Interviewer: The target is the head-tail adaptor of bacteriophage SPP1, possibly one domain of it, with this sequence: MAGCGFWREVFTVQTSTQTVDALGQADLSWLTVGTVRGMIKPTQREVVDDLGVSIRTDLDIETAWSPIINARSRLILDGTTYNVSSVVDPDSGRKKRLRVIATEVTQ
The binder is a 92-residue minibinder, and the first parent sequence is: SNPNSPESRAARRMFDKYYDMIADMISEMYDALAKATASAKMIRIGIQRYAMFNRAHAELVKMGLDDEKLEMLAEAISSYKRLMDAAIKQHQ

This is the structural model for those sequences.
Amino acid sequence: MAGCGFWREVFTVQTSTQTVDALGQADLSWLTVGTVRGMIKPTQREVVDDLGVSIRTDLDIETAWSPIINARSRLILDGTTYNVSSVVDPDSGRKKRLRVIATEVTQ
Amino acid sequence: SNPNSPESRAARRMFDKYYDMIADMISEMYDALAKATASAKMIRIGIQRYAMFNRAHAELVKMGLDDEKLEMLAEAISSYKRLMDAAIKQHQ
């Protein structure tokens, strides 16, 4: 079991909002909603294309359970943005922790 | 204090009720903000619920709920407030 007292990282949590520009087009922006404590687990997954070229690395993140993390969220740590792809409560909905799979957004 | 006392169990049950409720309301606010569909009624209800959550937190303090859970609820209330403020701006 991961040591919960060792959730040493603090992730900023954001969610998307919609604004409408002058031409009526929807535009997405990001609202900071709060923070959550967590850790990036040492296991990482590479996703590869049909030629075997790495196209992204999925990160396995464990956090304290929080109502502000879901599939609409993105996480920020040390200036790096992680797009959330899945969020699971591994303890059968007991709200102790979350397992988050996320992908780093590169510029 | 005794974690198995009836008073402690009552506090945890009350926490679970309000924590489940605010989690559902945060999820609804996420959807409304993403789609720009918050109505004036939704905002008015949200303001009333914000006051209710703060009262629930104060009661849980009086009941001696542990500090970790009190902080969890306070953080959720703060996040809910940020979402509600964003919905008010979006509605304008």
The structures and binding effects discussed here are all computed from models; none has been measured in an experiment. The first mutant carries M42L, in the binder's helix 2. How does it fare?

Designer: It roughly ties with the parent sequence in predicted binding, so M42 stays. Neither M42 nor L42 has a steady contact with the target. Both side chains are hydrophobic and similar in size, which probably explains why so little changes.

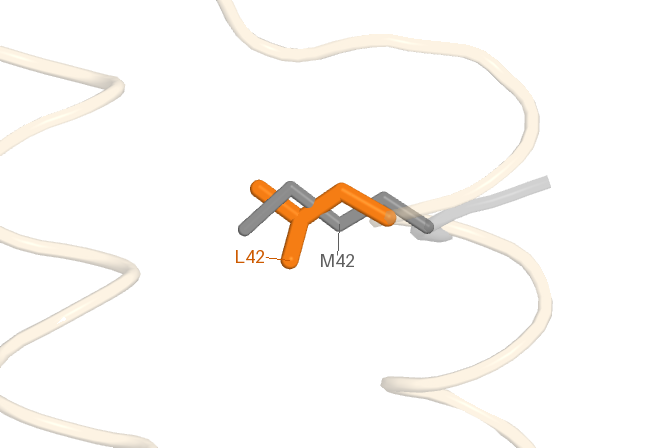
M42L in close-up, with the old side chain in gray and the new one in orange; no target residue, which would be blue, is close enough to be drawn. Dashes in these pictures mark polar contacts in a single prediction; the discussion ignores those that don't recur across predictions.

Interviewer: The next replacement is A76M, in helix 3. What does a longer side chain do there?

Designer: Predicted affinity decreases sharply, and A76 is kept. In the parent sequence, A76 only grazes the target's P67. With M76, the model no longer settles on a reliable arrangement of the two proteins, so no new contacts can be read from it. Methionine is much bulkier than alanine, and my inference is that there is little spare room beside P67.

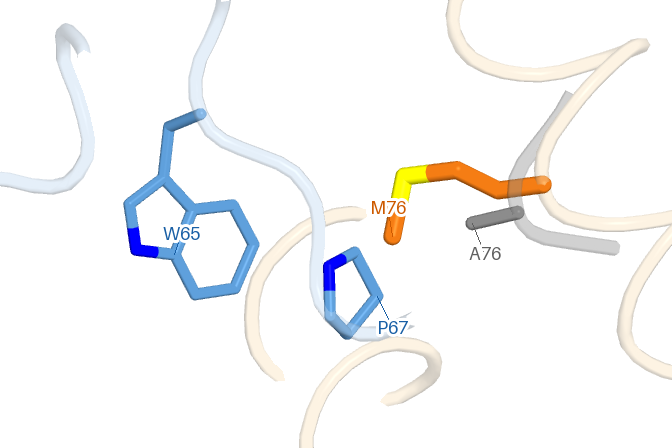
A76M in close-up, with the target's W65 and P67.

Interviewer: A36G is in a binder loop. How does losing a methyl group affect the prediction?

Designer: This mutant outperforms the parent sequence in silico, so G36 is carried forward. A36 rests against the target's Q18, whereas G36 has only a marginal contact with it. The gain therefore doesn't come from more contact at this position. Glycine is smaller and more flexible than alanine, and that may let the loop sit better near Q18, though the contacts alone don't prove it.

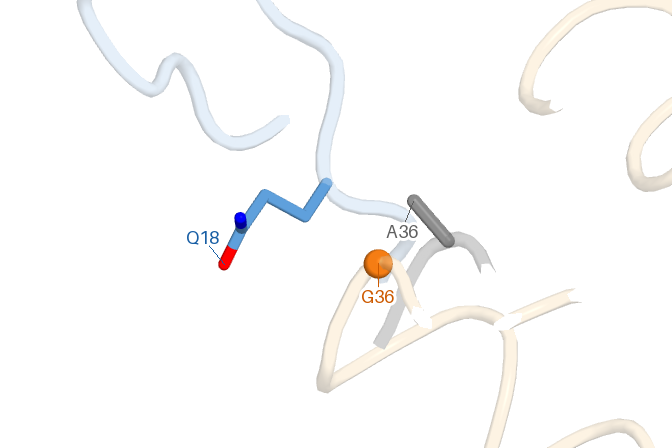
A36G in close-up, with the target's Q18.

Interviewer: With G36 in the parent sequence, take S79L, in helix 3. What happens when a small polar residue becomes a larger hydrophobic one?

Designer: Predicted binding is far weaker, and S79 stays. The S79 side chain hydrogen-bonds to the backbone of the target's V33. Leucine's side chain can't form a hydrogen bond, so that link has no replacement, and leucine is also larger. Either could contribute. The modelled complex is too uncertain to show where L79 would really go.

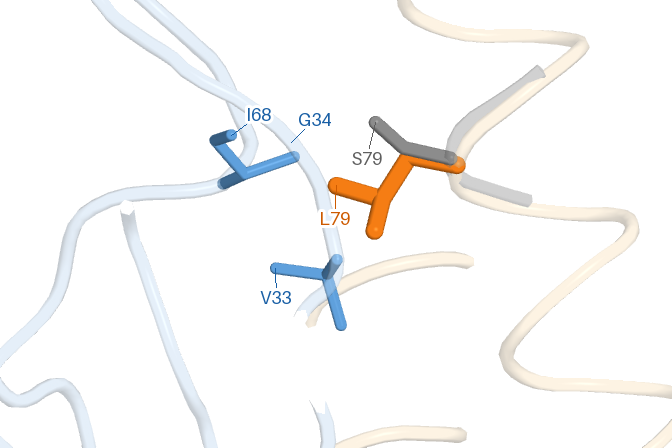
S79L laid onto the parent sequence's pose, with the target's V33, G34 and I68.

Interviewer: Back to the loop, with G36Q. Glutamine is long and can hydrogen-bond. Does it find a partner?

Designer: It finds one, yet the mutant falls far behind in the prediction, and G36 remains. The Q36 side chain lies against the target's Q18 and hydrogen-bonds to its backbone. Elsewhere, the binder's Y19 loses its contacts with the target's P67 and K95, and Y30 loses N70. A plausible reading is that the bulk of glutamine shifts the binder, costing more than the new bond returns.

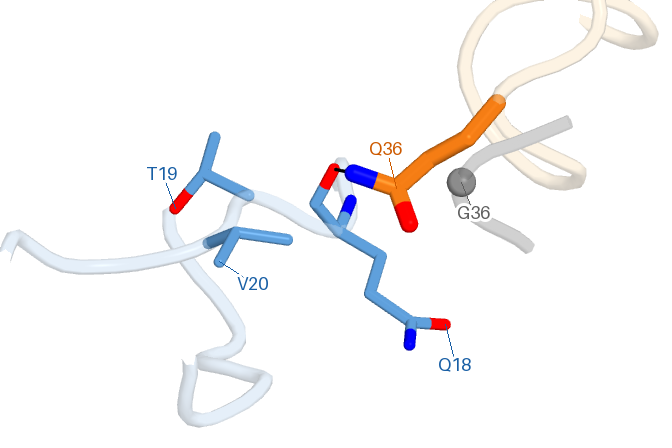
G36Q in close-up, with the target's Q18, T19 and V20.

Interviewer: Y30 is in helix 1. What does Y30H do to its contacts?

Designer: This mutant greatly underperforms in silico, so Y30 is retained. Y30 touches the target's T15, V33, I68, N70 and R72, and its side chain hydrogen-bonds to the backbone of I68. H30 keeps T15 and I68 and gains a hydrogen bond to N70, but loses the rest. The binder's Y19 also lets go of P67. Histidine is the smaller and more polar ring, which probably suits the hydrophobic part of this site less well.

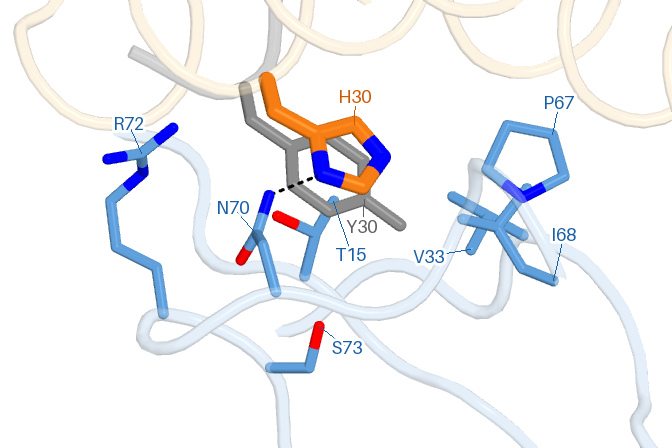
Y30H in close-up, with the target's T15, V33, P67, I68, N70, R72 and S73.

Interviewer: D20N, also in helix 1, changes charge but hardly changes size. How much does the charge matter?

Designer: Predicted binding is weaker, and D20 stays in the parent sequence. D20 forms a salt bridge with the target's K95, while N20 has a hydrogen bond to the same lysine. The binder's M72 also gains a contact with the target's M1, without rescuing the result. The likely reason is that neutral asparagine gives up the attraction between opposite charges.

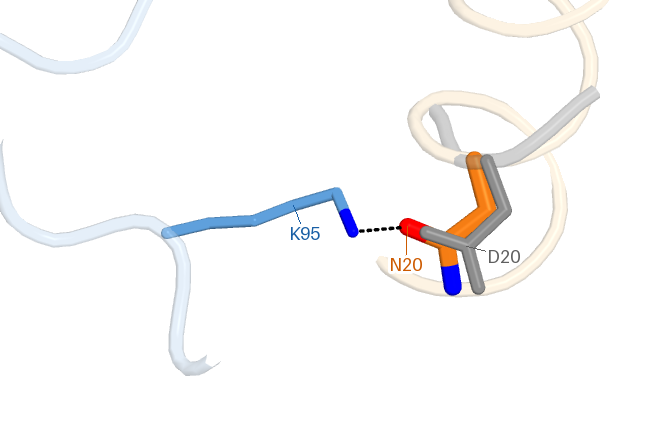
D20N in close-up, with the target's K95.

Interviewer: K35, near the end of helix 1, sits close to the target's R72, and both are positive. What does K35A do?

Designer: The mutant comes out behind in the prediction, so K35 is kept. A35 removes the like charge and slightly touches the target's Q18. The binder's Q90 gains a hydrogen bond to T17, but Y30 loses contact with R72. On charge alone, one might expect a benefit from this replacement. The listed contacts don't clearly explain why none appears.

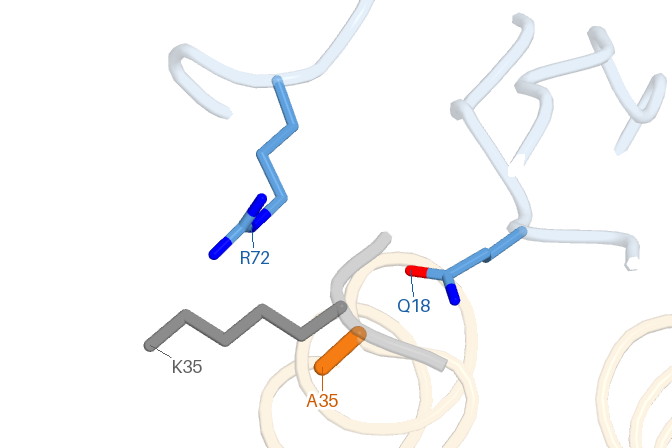
K35A in close-up, with the target's Q18 and R72.

Interviewer: Y30W puts a larger aromatic residue at position 30. Does the site accommodate it?

Designer: Apparently not: predicted affinity drops steeply, and Y30 remains. The parent sequence's Y30 has its broad set of contacts and the hydrogen bond to the backbone of I68. With W30, the model gives no dependable placement, so its contacts can't be compared. Tryptophan's extra bulk is a reasonable suspect, though not a proven one.

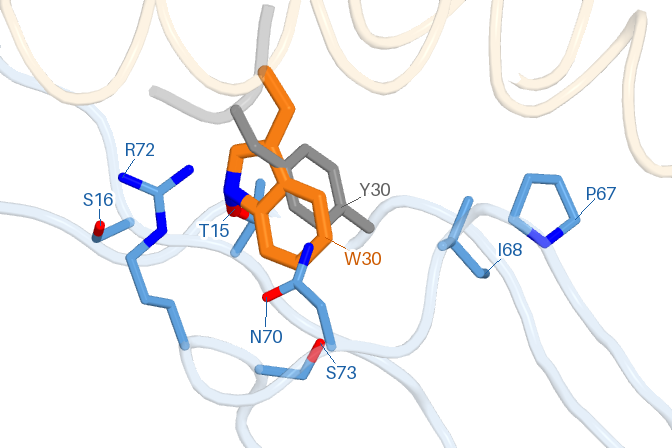
Y30W in close-up, with the target's T15, S16, P67, I68, N70, R72 and S73.

Interviewer: L33 is further along helix 1. What about a polar side chain there, in L33N?

Designer: Predicted binding is much weaker, so L33 stays. The L33 side chain lies against the target's T17, while its backbone shares a hydrogen bond with the backbone of Q18. N33 yields no trustworthy arrangement, so the fate of that bond is unknown. Asparagine is more polar than leucine, which may make it a poorer fit for this contact.

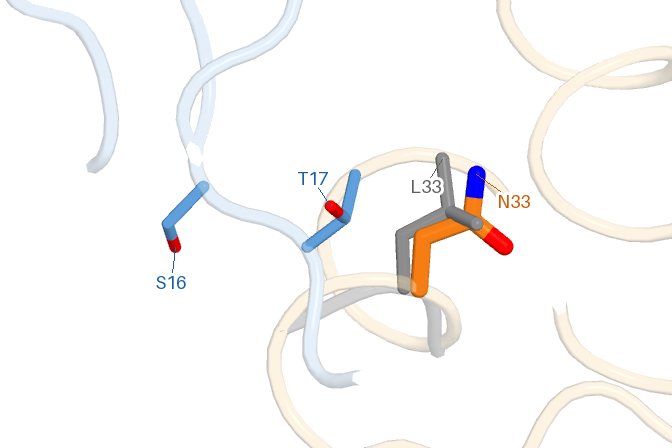
L33N laid onto the parent sequence's pose, with the target's S16 and T17.

Interviewer: E68R reverses a charge in helix 3. What does the model show?

Designer: The mutant underperforms the parent sequence in silico, and E68 is retained. E68 touches the target's A2, near the start of the target chain, whereas R68 has no steady contact with the target. Loss of that contact may contribute, as may the reversed charge, but the comparison can't separate them.

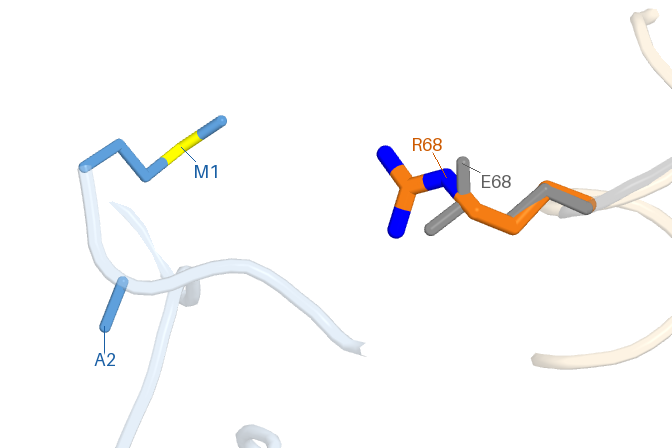
E68R in close-up, with the target's M1 and A2.

Interviewer: Position 33 again, now with an aromatic residue: L33Y. Does a larger side chain reach more of the target?

Designer: It reaches more, but predicted affinity decreases sharply, and L33 is kept. Y33 touches the target's T15, T17 and L31, and its backbone hydrogen-bonds to T17. The binder's Y30 and Q90 also gain hydrogen bonds, to T15 and T17. Against that, L33's backbone pairing with Q18 is gone, Y19 loses P67, and Y30 loses both V33 and its bond to the backbone of I68. Tyrosine's size probably forces the neighbors to rearrange.

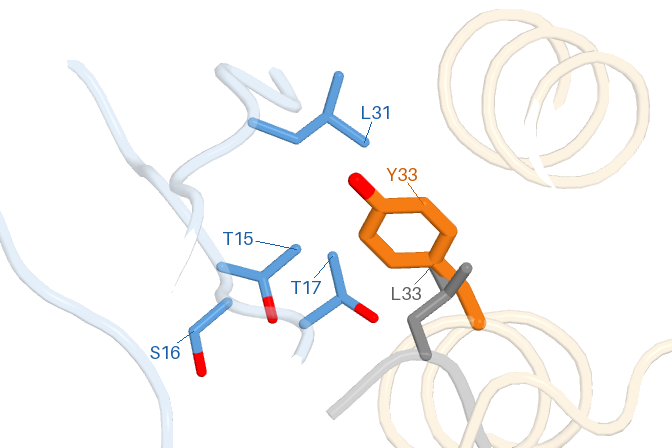
L33Y in close-up, with the target's T15, S16, T17 and L31.

Interviewer: Y30M swaps the ring at position 30 for a flexible, hydrophobic chain. How does that compare?

Designer: It comes out ahead in the prediction, so M30 joins G36 in the parent sequence. M30 touches only the target's T15 and I68. It gives up V33, N70, R72 and the hydrogen bond to the backbone of I68, and the binder's Y19 loses P67. So the improvement comes with fewer listed contacts, not more. Methionine's flexible, uncharged chain may suit T15 and I68 better than a rigid ring, but that is an inference.

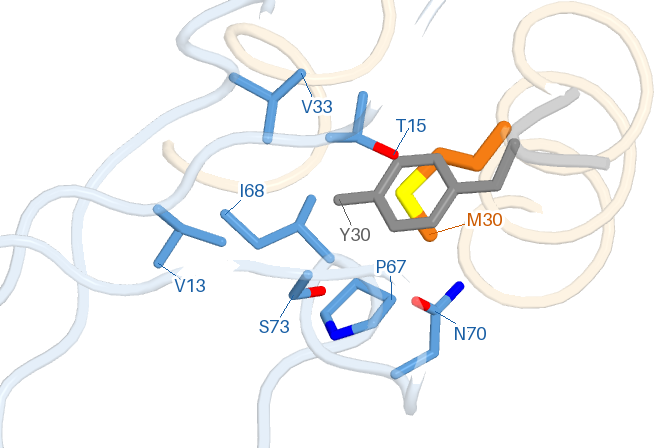
Y30M in close-up, with the target's V13, T15, V33, P67, I68, N70 and S73.

Interviewer: Y19F removes one hydroxyl group in helix 1. Is it missed?

Designer: Hardly: predicted binding is about the same, and Y19 stays. Y19 touches the target's W65 and K95, while F19 keeps only W65. The binder's A23 gains a contact with P67. Since both residues are aromatic, the ring's contact with W65 probably matters more than the hydroxyl.

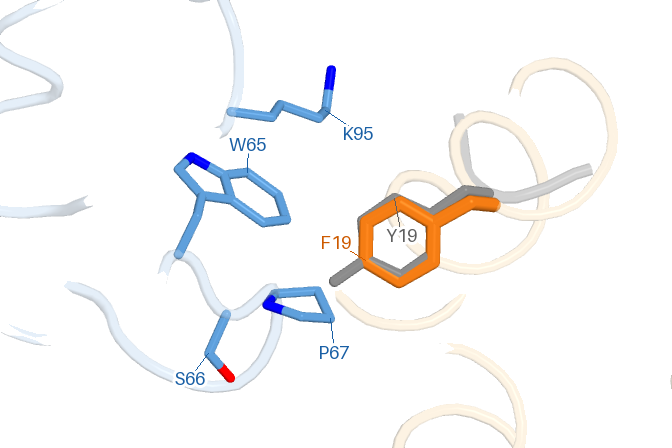
Y19F in close-up, with the target's W65, S66, P67 and K95.

Interviewer: R82N, in helix 3, trades a long charged side chain for a short neutral one. What changes?

Designer: Very little overall: the mutant performs level with the parent sequence in silico, and R82 remains. R82 rests against the target's V33, whereas the N82 side chain hydrogen-bonds to the backbone of V33. A23 again gains P67. The new polar link may make up for the lost contact, which would fit a near tie.

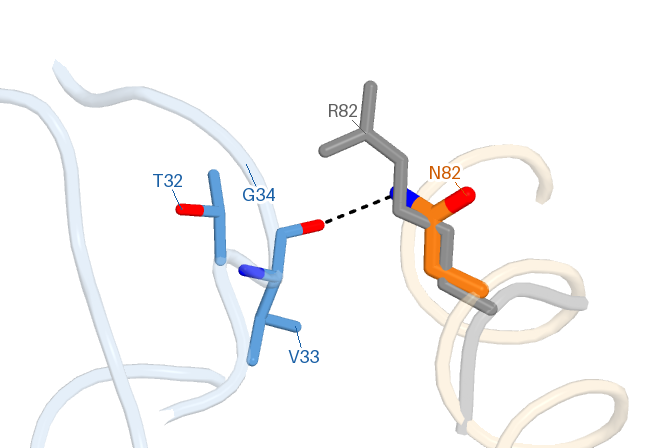
R82N in close-up, with the target's T32, V33 and G34.

Interviewer: R9K, near the start of helix 1, keeps the positive charge. Does the prediction move?

Designer: Not appreciably; predicted affinity is essentially unchanged, and R9 is kept. Neither R9 nor K9 has a steady contact with the target. With the charge preserved and no contact at stake, a neutral result is unsurprising.

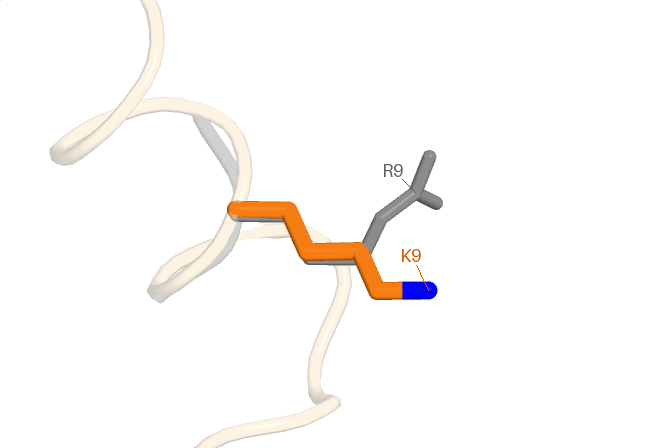
R9K in close-up; no target residue is close enough to be drawn.

Interviewer: A23 has come up twice as a neighbor. What does A23F do with a large ring there?

Designer: Predicted binding becomes far weaker, so A23 stays. A23 touches the target's W65, and F23 touches both W65 and P67. The extra contact doesn't translate into a better prediction. Phenylalanine is much larger than alanine, so crowding is the likely problem.

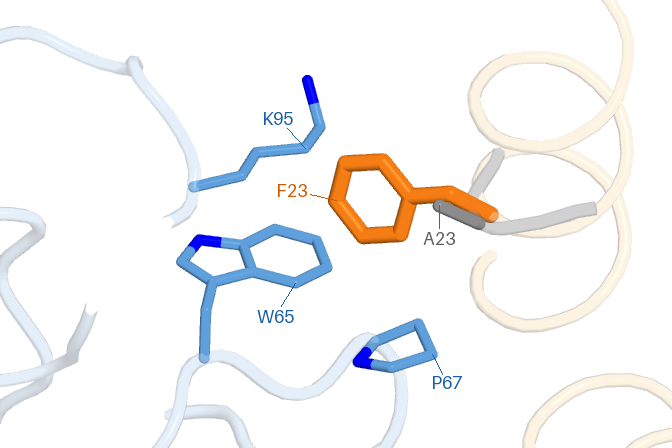
A23F in close-up, with the target's W65, P67 and K95.

Interviewer: I77V trims a hydrophobic residue in helix 3. Does that register?

Designer: The prediction puts it on a par with the parent sequence, and I77 is retained. Neither I77 nor V77 steadily touches the target, although A23 gains a contact with P67. The two side chains are chemically alike, which probably accounts for the small effect.

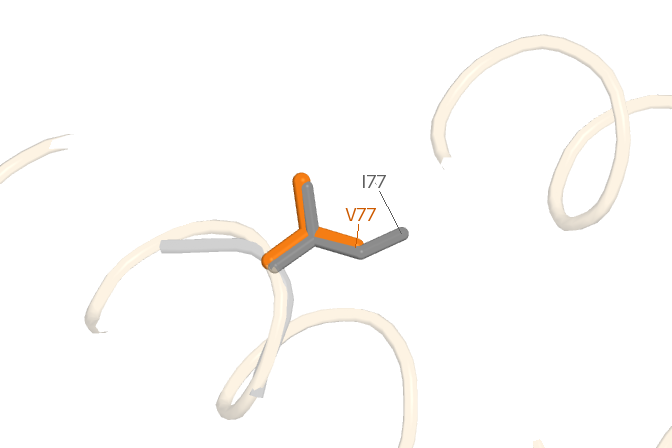
I77V in close-up; no target residue is close enough to be drawn.

Interviewer: M30E places a negative charge at position 30. How does the site respond?

Designer: Badly, according to the model: predicted affinity falls steeply, and M30 stays. M30 lies against the target's T15 and I68. E30 leaves the complex without a reliable modelled arrangement, so its own contacts are unknown. A charged side chain is probably a poor match for hydrophobic I68.

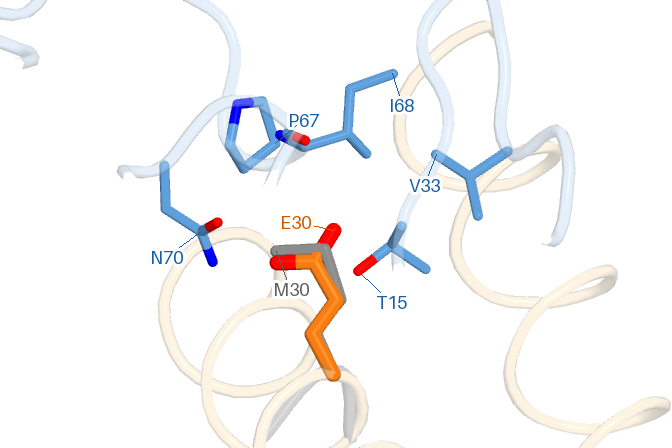
M30E laid onto the parent sequence's pose, with the target's T15, V33, P67, I68 and N70.

Interviewer: Which design is the best overall, and how does it compare with the first one?

Designer: It is the parent sequence as it now stands, carrying A36G and Y30M. Its predicted binding is far stronger than the starting design's, and each replacement came out ahead when it was added. The full sequence is: SNPNSPESRAARRMFDKYYDMIADMISEMMDALAKGTASAKMIRIGIQRYAMFNRAHAELVKMGLDDEKLEMLAEAISSYKRLMDAAIKQHQ

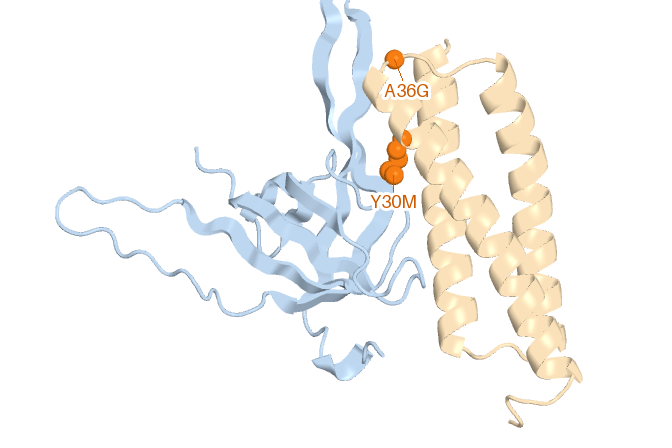
The whole final complex, with the target in pale blue, the binder in pale orange, and the side chains that differ from the start as orange spheres.

Interviewer: What, then, does this target want from a binder?

Designer: The predictions favor a helix 1 that combines hydrophobic contacts with well-placed charge. At position 30, they favor flexible, hydrophobic methionine against the target's T15 and I68. Tyrosine is workable, but histidine, tryptophan and glutamate all fare much worse. Position 33 favors leucine beside T17, with asparagine and tyrosine both strongly disfavored. Position 19 needs an aromatic ring against W65, as far as the two tested there can show, and I26 adds an untested hydrophobic contact with P67 and I68.

For charge, D20 opposite K95 is favored over neutral asparagine. D31 forms a similar salt bridge with R72, but no replacement tests it. K35 is better kept than cut to alanine, for reasons the contacts leave open.

Small residues matter where space seems short. The predictions favor glycine at 36, near Q18, and alanine at 23 and 76, near W65 and P67. In helix 3, S79 is favored for its hydrogen bond to the backbone of V33, while position 82 tolerates either arginine or asparagine. E68 is preferred to arginine, though the cause is uncertain.

What to avoid is bulk in those tight places, and a polar or charged side chain in place of the hydrophobic one at position 30 or 33. It is also unwise to judge a replacement by counting its contacts: G36Q, L33Y and A23F all gain some and are still predicted to bind much less well, while Y30M loses several and is predicted to bind better.